# Designing a nanobody against a PIN domain-containing protein

The target is a PIN domain-containing protein from the Parcubacteria group.

Target sequence: MSYLLDSNILIDFLNGHKETYAWVADQRKAGSILKISFVSRIEVLSLSELKDSQIKQIEDFLNTFDMNPFVSLDILGTAAALRRKKLLTLGDATIAATAIVGRMTLVTNDKKMLKVAKELVPVLSV

Starting nanobody, numbered sequentially rather than by an antibody scheme: QVQLVESGGGLVQAGGSLRLSCAASGSISPFGIRGWYRQAPGKQRELVAAIGALGRIRYADSVKGRFTLSRDNAKNTVYLQMNSLKPEDTAVYYCNVYQERDYWGQGTQVTVSS

The two are predicted to dock like this:
Amino acid sequence: MSYLLDSNILIDFLNGHKETYAWVADQRKAGSILKISFVSRIEVLSLSELKDSQIKQIEDFLNTFDMNPFVSLDILGTAAALRRKKLLTLGDATIAATAIVGRMTLVTNDKKMLKVAKELVPVLSV
Amino acid sequence: QVQLVESGGGLVQAGGSLRLSCAASGSISPFGIRGWYRQAPGKQRELVAAIGALGRIRYADSVKGRFTLSRDNAKNTVYLQMNSLKPEDTAVYYCNVYQERDYWGQGTQVTVSS
């Protein structure tokens, strides 16, 4: 089972949301493939509360997830189509497009993302 | 392995303060969740406060503004400063670490007399 984790799942994990932490741990024990978009890497490393001393630790955390090494034209085109609907930010549209093109289950706690993406790809909240 | 030892509990009059300490032996994951839970007689154990990897702290609504969680990473110790204590804060307070599973301390009794 392949899951694409939205940025808020990573942030909730790092903020000590126990249910999110436990879900990630359970999926790793089950051998599930946990992926992130490059957008999520940028968004997590962009958090204003991060101190320079924390960056290496957060990078190490992010490196424990599979990240697509390239962005295909299909992902770009799908993200652009989602952006034309004016329901998602550029980042959210790119994350959703990554899940759609990759046929992954999108994992997010964002209610807007859940609502918009559920018509196009399997979605899960934790 | 992680072992947790609480200290600082005791008897205090309403309106008073206590400071709980939780010393860890072993290695805390940098991504682990550290916090305090409490259990009053006849009730379920409930979260009091927790701190994650980013340093953001969550508090139960019932203690917000009165309790302060802090940590000293050099000493592998977390603290719970409890101010403006009320009789309803009476409970056994448990230090907790969650990483691959829950680790619990033995508990320390806090009793707030009216």
């Amino acid at each position: 089972m392949s899951y694409l984790l939205d940025s808020n799942i990573l942030i909730d994990f790092l903020n000590g949301h126990k249910e999110t932490y436990a879900w990630v741990a359970d999926q790793r024990k089950a051998g599930s493939i946990l992926k992130i978009s490059f957008v999520s890497r940028i968004e997590v490393l962009s958090l204003s509360e991060l101190k320079d001393s924390q960056i290496k630790q957060i990078e190490d955390f992010l490196n424990t997830f599979d990240m697509n090494p390239f962005v295909s034209l299909d992902i770009l085109g799908t993200a652009a189509a989602l952006r034309r609907k004016k329901l998602l930010t550029l980042g959210d549209a790119t994350i959703a497009a990554t899940a759609i093109v990759g046929r992954m289950t999108l994992v997010t706690n964002d209610k807007k993302m859940l609502k918009v993406a559920k018509e196009l790809v399997p979605v899960l909240s934790v | 392995q992680v072992q947790l030892v609480e200290s600082g509990g005791g008897l205090v009059q309403a309106g008073g303060s206590l400071r709980l300490s939780c010393a860890a032996s072993g290695s805390i994951s940098p991504f682990g969740i550290r916090g305090w839970y409490r259990q009053a007689p006849g009730k379920q154990r409930e979260l009091v406060a927790a701190i994650g990897a980013l340093g953001r702290i969550r508090y139960a609504d019932s203690v917000k503004g009165r309790f302060t969680l802090s940590r000293d990473n050099a000493k592998n110790t977390v603290y719970l400063q409890m101010n403006s204590l009320k009789p309803e804060d009476t409970a056994v307070y448990y230090c907790n670490v969650y990483q691959e599973r829950d680790y619990w301390g033995q508990g320390t009794q806090v009793t707030v007399s009216s």

Nothing here is measured in a lab: every structure and every outcome is a computed prediction.

## Round 1: G52L

The starting design is our first reference. Its G52, in CDR2, grazes target L14, N15 and G16.

G52L and predicted binding to the target: the direction is sharply downward. The variant cannot be placed reliably, and glycine stays. Probably the loop lies too close to the target to admit a leucine side chain.

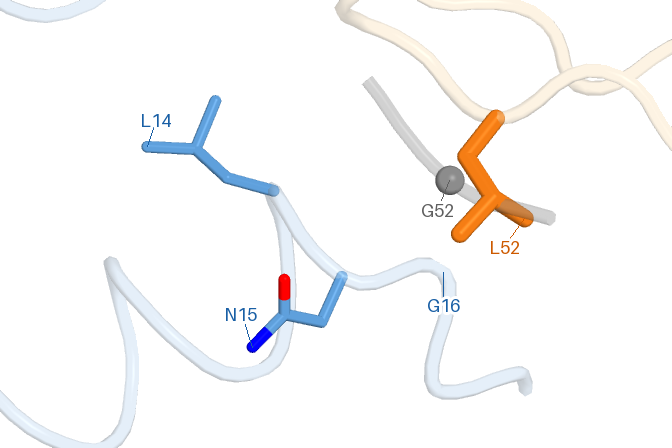
G52L beside target L14, N15 and G16, with the old residue gray, the new one orange and the target's residues blue. In every panel, a dashed line is a polar contact in that particular model; the text follows the consensus of the predictions, so the two can differ.

## Round 2: D102W

Binder D102, in CDR3, forms a salt bridge with target K18.

The expected effect of D102W on affinity is strongly detrimental. No dependable model of the complex emerges, so we keep aspartate. Tryptophan removes the lysine's charge partner and adds considerable bulk, and either could be responsible.

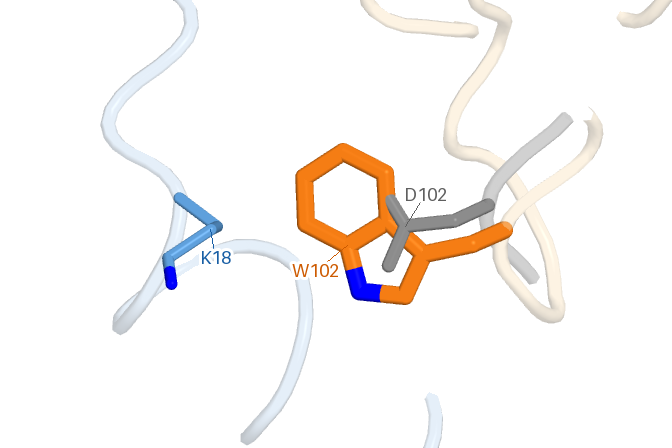
D102W shown with target K18.

## Round 3: L54F

Binder L54, in CDR2, rests against target L14, and their backbones share a hydrogen bond.

The L54F mutant should bind far less avidly than the reference. Its position on the target is uncertain, and leucine stays. Phenylalanine is also hydrophobic, which suggests that shape matters here.

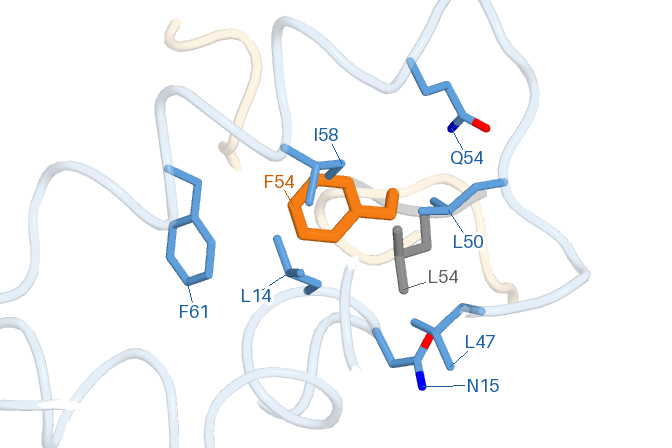
L54F laid onto the reference pose, near target L14, L47, L50, I58 and F61.

## Round 4: L54M

The same binder leucine, lying against target L14, now becomes methionine.

Relative to the reference, L54M probably binds much worse. It settles into no clear arrangement and is dropped. Even a flexible side chain of similar size fails to substitute, so the site may depend on leucine's branching.

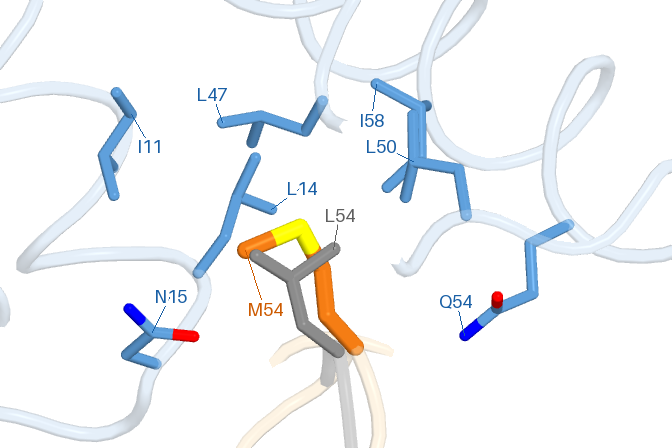
L54M among target I11, L14, L47, L50 and I58.

## Round 5: S29M

Binder S29, in CDR1, makes only glancing contact with target Y21.

In silico, the S29M variant's affinity declines relative to the reference, and serine stays. There is no trustworthy pose to explain why, though a small polar residue may suit this loop better than a long hydrophobic one.

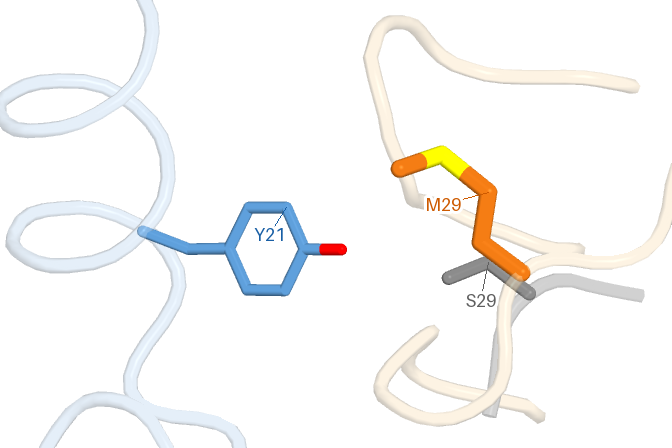
S29M shown with target Y21.

## Round 6: Y98H

Binder Y98, in CDR3, lies across K18, Y21 and A22 of a target helix.

Upon Y98H, the complex is predicted to form far less readily. Its geometry is unresolved, and we retain tyrosine. Histidine's smaller, more polar ring probably covers the helix less well.

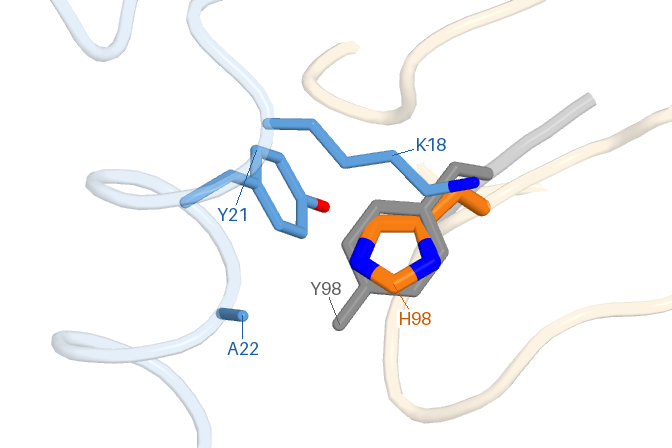
Y98H beside target K18, Y21 and A22.

## Round 7: F31Y

Binder F31, in CDR1, nestles against target L14, Q57 and F61.

F31Y and predicted binding: the direction is upward, and this variant becomes the reference. Y31 no longer packs against L14, but it keeps Q57 and F61 and hydrogen-bonds to the backbone of both. The added hydroxyl probably anchors a ring that was held by packing alone.

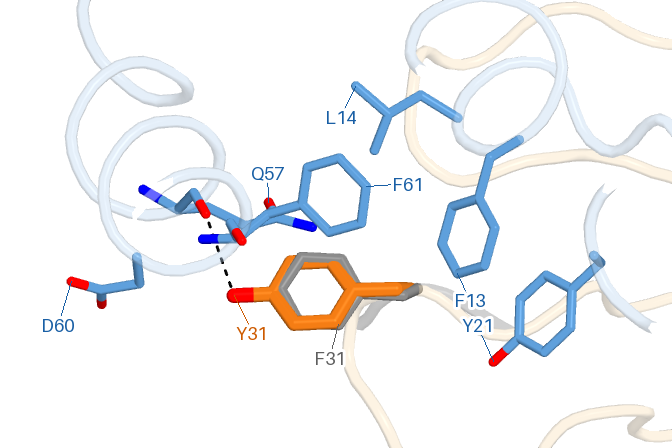
F31Y among target F13, L14, Y21, Q57, D60 and F61.

## Round 8: Y31R

Arginine now replaces binder Y31, which leans on target Q57 and F61 and bonds to their backbone.

The expected effect of Y31R on affinity is severely detrimental. With no credible placement for the variant, tyrosine remains. Arginine can donate hydrogen bonds too, so the site seems to need the neutral aromatic ring.

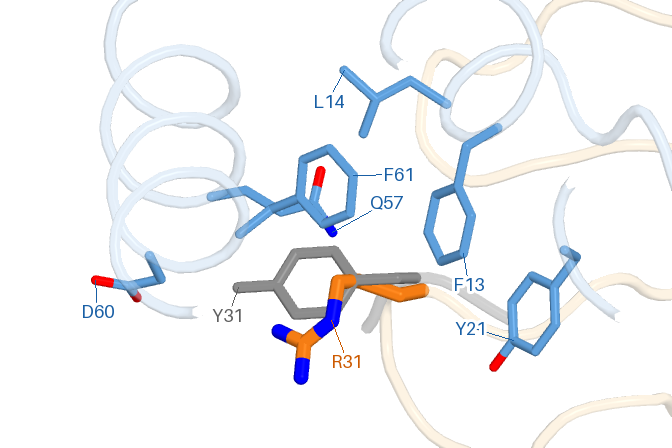
Y31R among target F13, L14, Y21, Q57, D60 and F61.

## Round 9: Q99L

Binder Q99, in CDR3, only brushes target Y21.

The Q99L mutant should bind much less avidly than the reference. It has no well-defined pose, and glutamine stays. So faint a contact does not explain so large a loss.

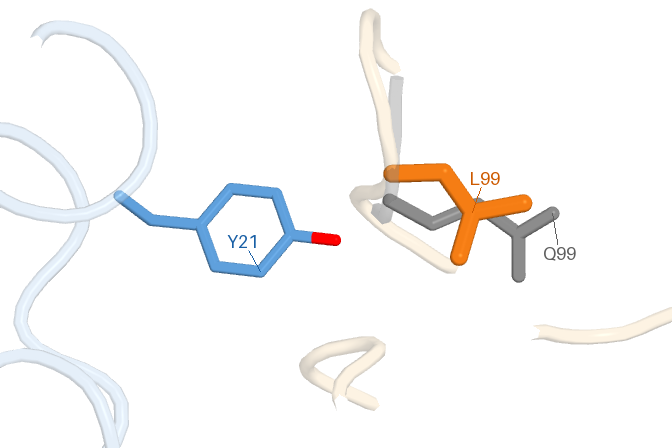
Q99L shown with target Y21.

## Round 10: L54Y

In the current reference, binder L54 keeps its backbone hydrogen bond to target L14 and presses against both L14 and I58.

Relative to the reference, L54Y probably binds far worse. The complex cannot be modelled with confidence, and leucine remains. As with phenylalanine, a broad, rigid ring may fit poorly against these aliphatic side chains.

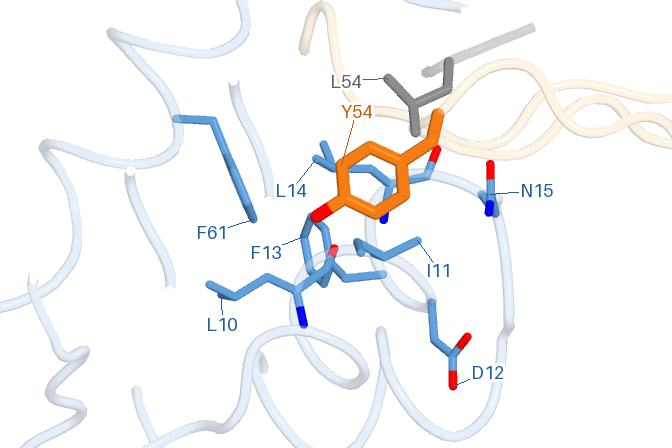
L54Y laid onto the reference pose, near target I11, F13, L14, N15 and F61.

## Round 11: Y98L

Binder Y98 now rests on target K18 and Y21.

In silico, the Y98L variant's affinity falls steeply relative to the reference. Its contacts cannot be assigned, and we keep tyrosine. Taken with histidine, this suggests that neither a small ring nor hydrophobicity alone can stand in for tyrosine.

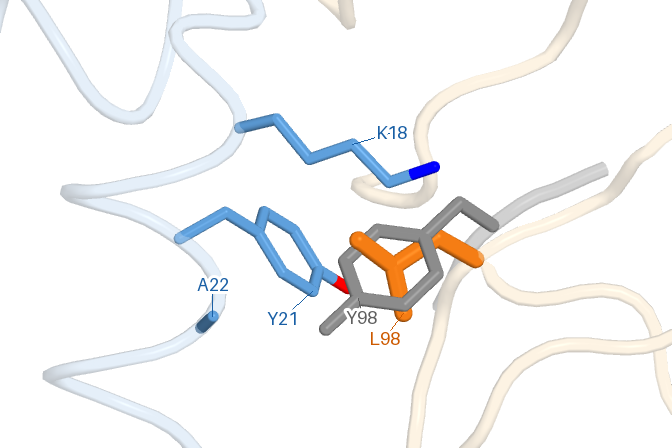
Y98L beside target K18, Y21 and A22.

## Round 12: Q99V

We return to binder Q99 and its marginal contact with target Y21.

Upon Q99V, the complex is expected to form much less readily. No reliable binding mode appears, so glutamine remains. Both hydrophobic replacements fare badly, perhaps because glutamine helps shape CDR3 beside Y98, although the contacts do not show this.

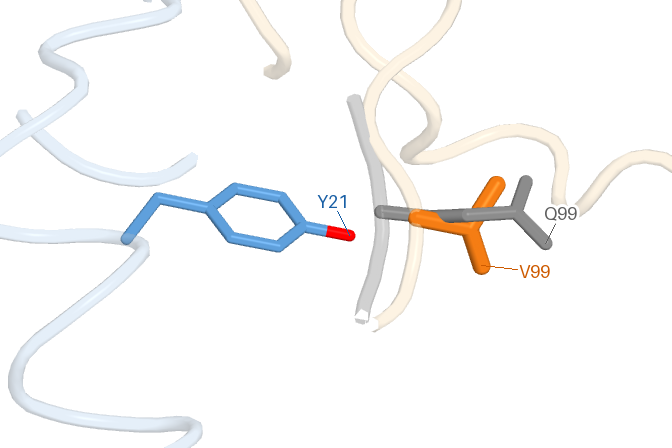
Q99V laid onto the reference pose, with target Y21.

## Round 13: G32D

Binder G32, in CDR1, lies just within reach of target Y21.

G32D and predicted binding: the direction is downward, and glycine stays. Aspartate still only skims Y21. Elsewhere, binder Y31 gains a backbone hydrogen bond to target Y21 and binder R58 bonds to the backbone of target G16, while binder A53 loses its packing against target L14. The binder may shift so that the new bonds fail to repay the lost packing.

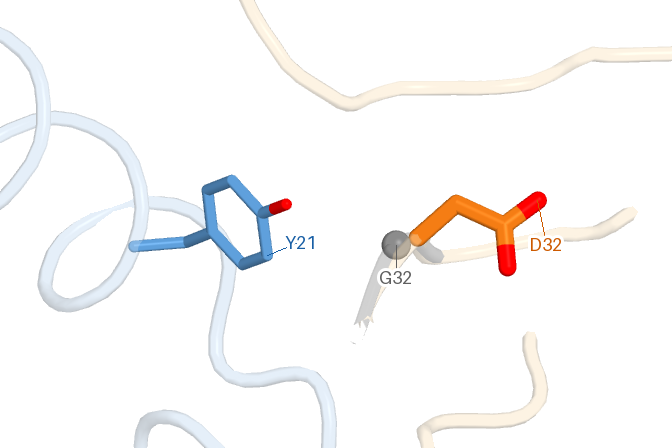
G32D shown with target Y21.

## Round 14: L54G

This replacement removes the side chain that binder L54 sets against target L14 and I58.

The computed effect of L54G on affinity is highly detrimental. The pose becomes uncertain, and leucine is retained. Glycine could in principle keep the backbone hydrogen bond to L14, so the loss probably reflects missing packing or a looser loop.

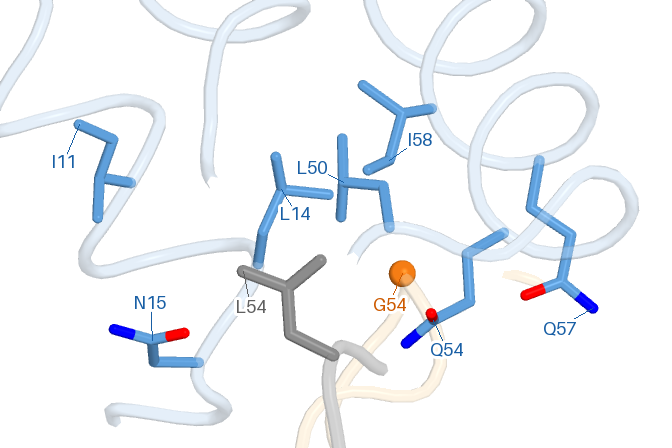
L54G among target I11, L14, L50, Q57 and I58.

## Round 15: E100G

Binder E100, in CDR3, has no consistent contact with the target.

The E100G mutant should bind more avidly than the reference, and it takes over that role, carrying Y31 with it. G100 lightly touches target Y21, A25 and K29. These contacts seem too faint to explain the gain; removing a charged side chain or freeing the backbone may let CDR3 settle closer.

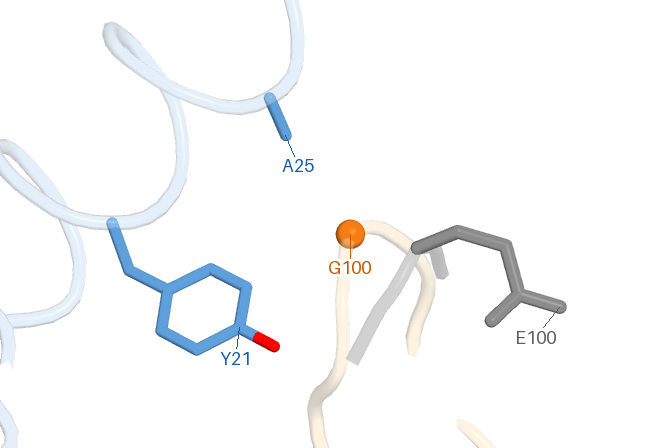
E100G beside target Y21 and A25.

## Round 16: L54Y

Tyrosine is tried again with G100 present. Binder L54 still bonds to the backbone of target L14 and sits against L14 and I58.

Relative to the new reference, L54Y probably binds much worse. It again lacks a convincing pose, and leucine stays. The CDR3 change apparently does nothing to accommodate a ring in CDR2.

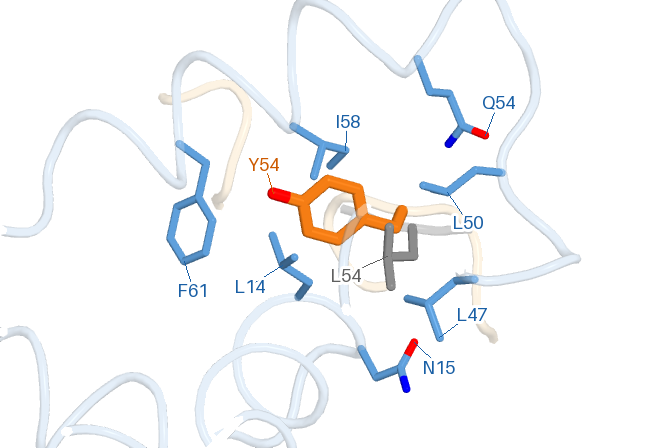
L54Y laid onto the reference pose, near target L14, L47, L50, I58 and F61.

## Round 17: I33V

Binder I33, in CDR1, fits against target G16, K18 and Y21, where a loop meets a helix.

In silico, the I33V variant's affinity drops far below that of the reference. No secure placement is found, and isoleucine stays. Valine is just one carbon smaller, which suggests that this spot needs isoleucine's full reach.

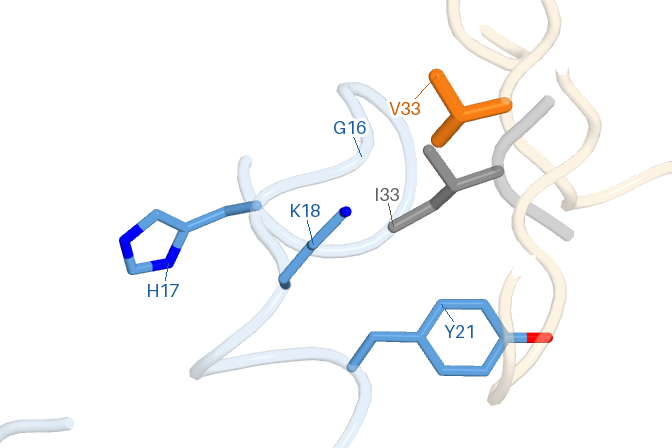
I33V beside target G16, H17, K18 and Y21.

## Round 18: P30G

Binder P30, in CDR1, lies against target Q57 and makes a backbone hydrogen bond to it.

Upon P30G, the complex is predicted to form far less readily, so proline remains. G30 scarcely reaches Q57. Binder Y31 loses its packing against Q57 and its hydrogen bonds to target Q57 and F61. New packing of binder Y31 against target F13, and of binder L54 against target L47, does not compensate. Proline's rigidity probably holds its neighbor in position.

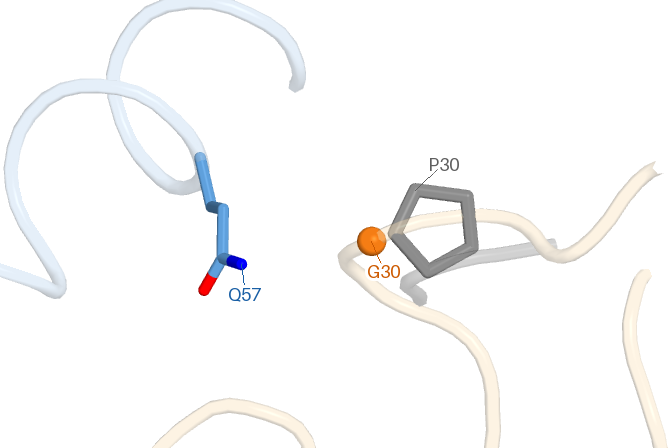
P30G shown with target Q57.

## Round 19: R56K

Binder R56, in CDR2, leans on target N15.

R56K and predicted binding: the direction is upward, making this variant the reference. Lysine rests on the same asparagine, so the contacts do not explain the gain. Its slimmer tip may fit more easily while preserving the positive charge.

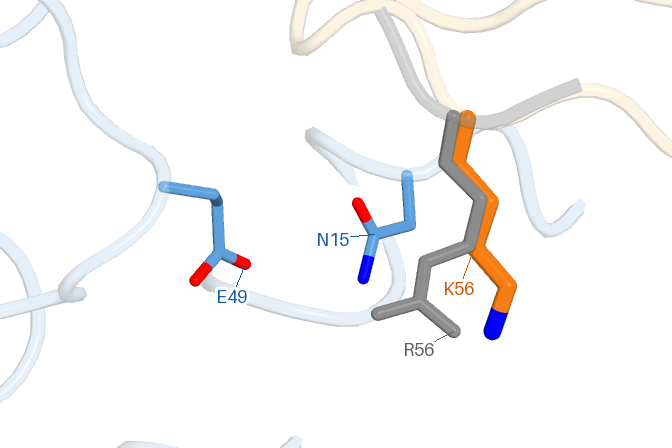
R56K beside target N15 and E49.

## The design after these rounds

The best design combines F31Y, E100G and R56K. It is predicted to bind far better than the starting nanobody, and its interface is modelled with confidence.

Final sequence: QVQLVESGGGLVQAGGSLRLSCAASGSISPYGIRGWYRQAPGKQRELVAAIGALGKIRYADSVKGRFTLSRDNAKNTVYLQMNSLKPEDTAVYYCNVYQGRDYWGQGTQVTVSS

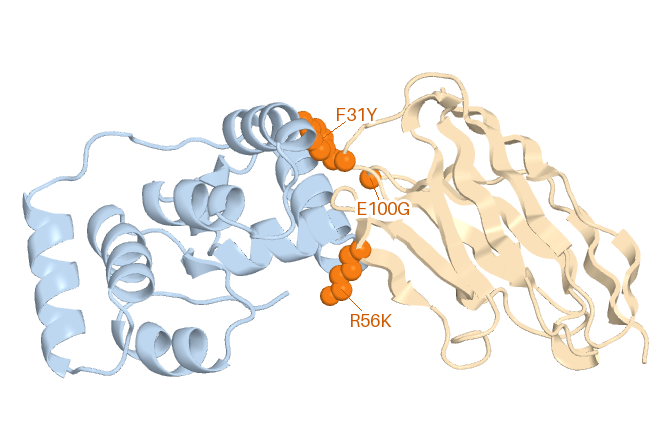
The whole final complex, with the target pale blue, the binder pale orange and the side chains that differ from the start as orange spheres.

## What this target wants from a binder

In CDR1, the predictions favor a rigid proline at 30 and a tyrosine at 31, whose ring and hydroxyl engage target Q57 and F61. Isoleucine at 33 covers target G16, K18 and Y21.

In CDR2, A53 and L54 hydrogen-bond to the backbone of target L14. Leucine at 54 is favored over aromatic rings, methionine and glycine, and lysine at 56 over arginine beside target N15.

In CDR3, the predictions favor tyrosine at 98 against the helix bearing target K18, Y21 and A22, glycine at 100, and aspartate at 102 to pair with K18.

They argue against trimming P30, I33 or Y98, placing arginine at 31, enlarging S29, G32 or G52, and making Q99 hydrophobic. Even binder positions that hardly meet the target can be costly to change.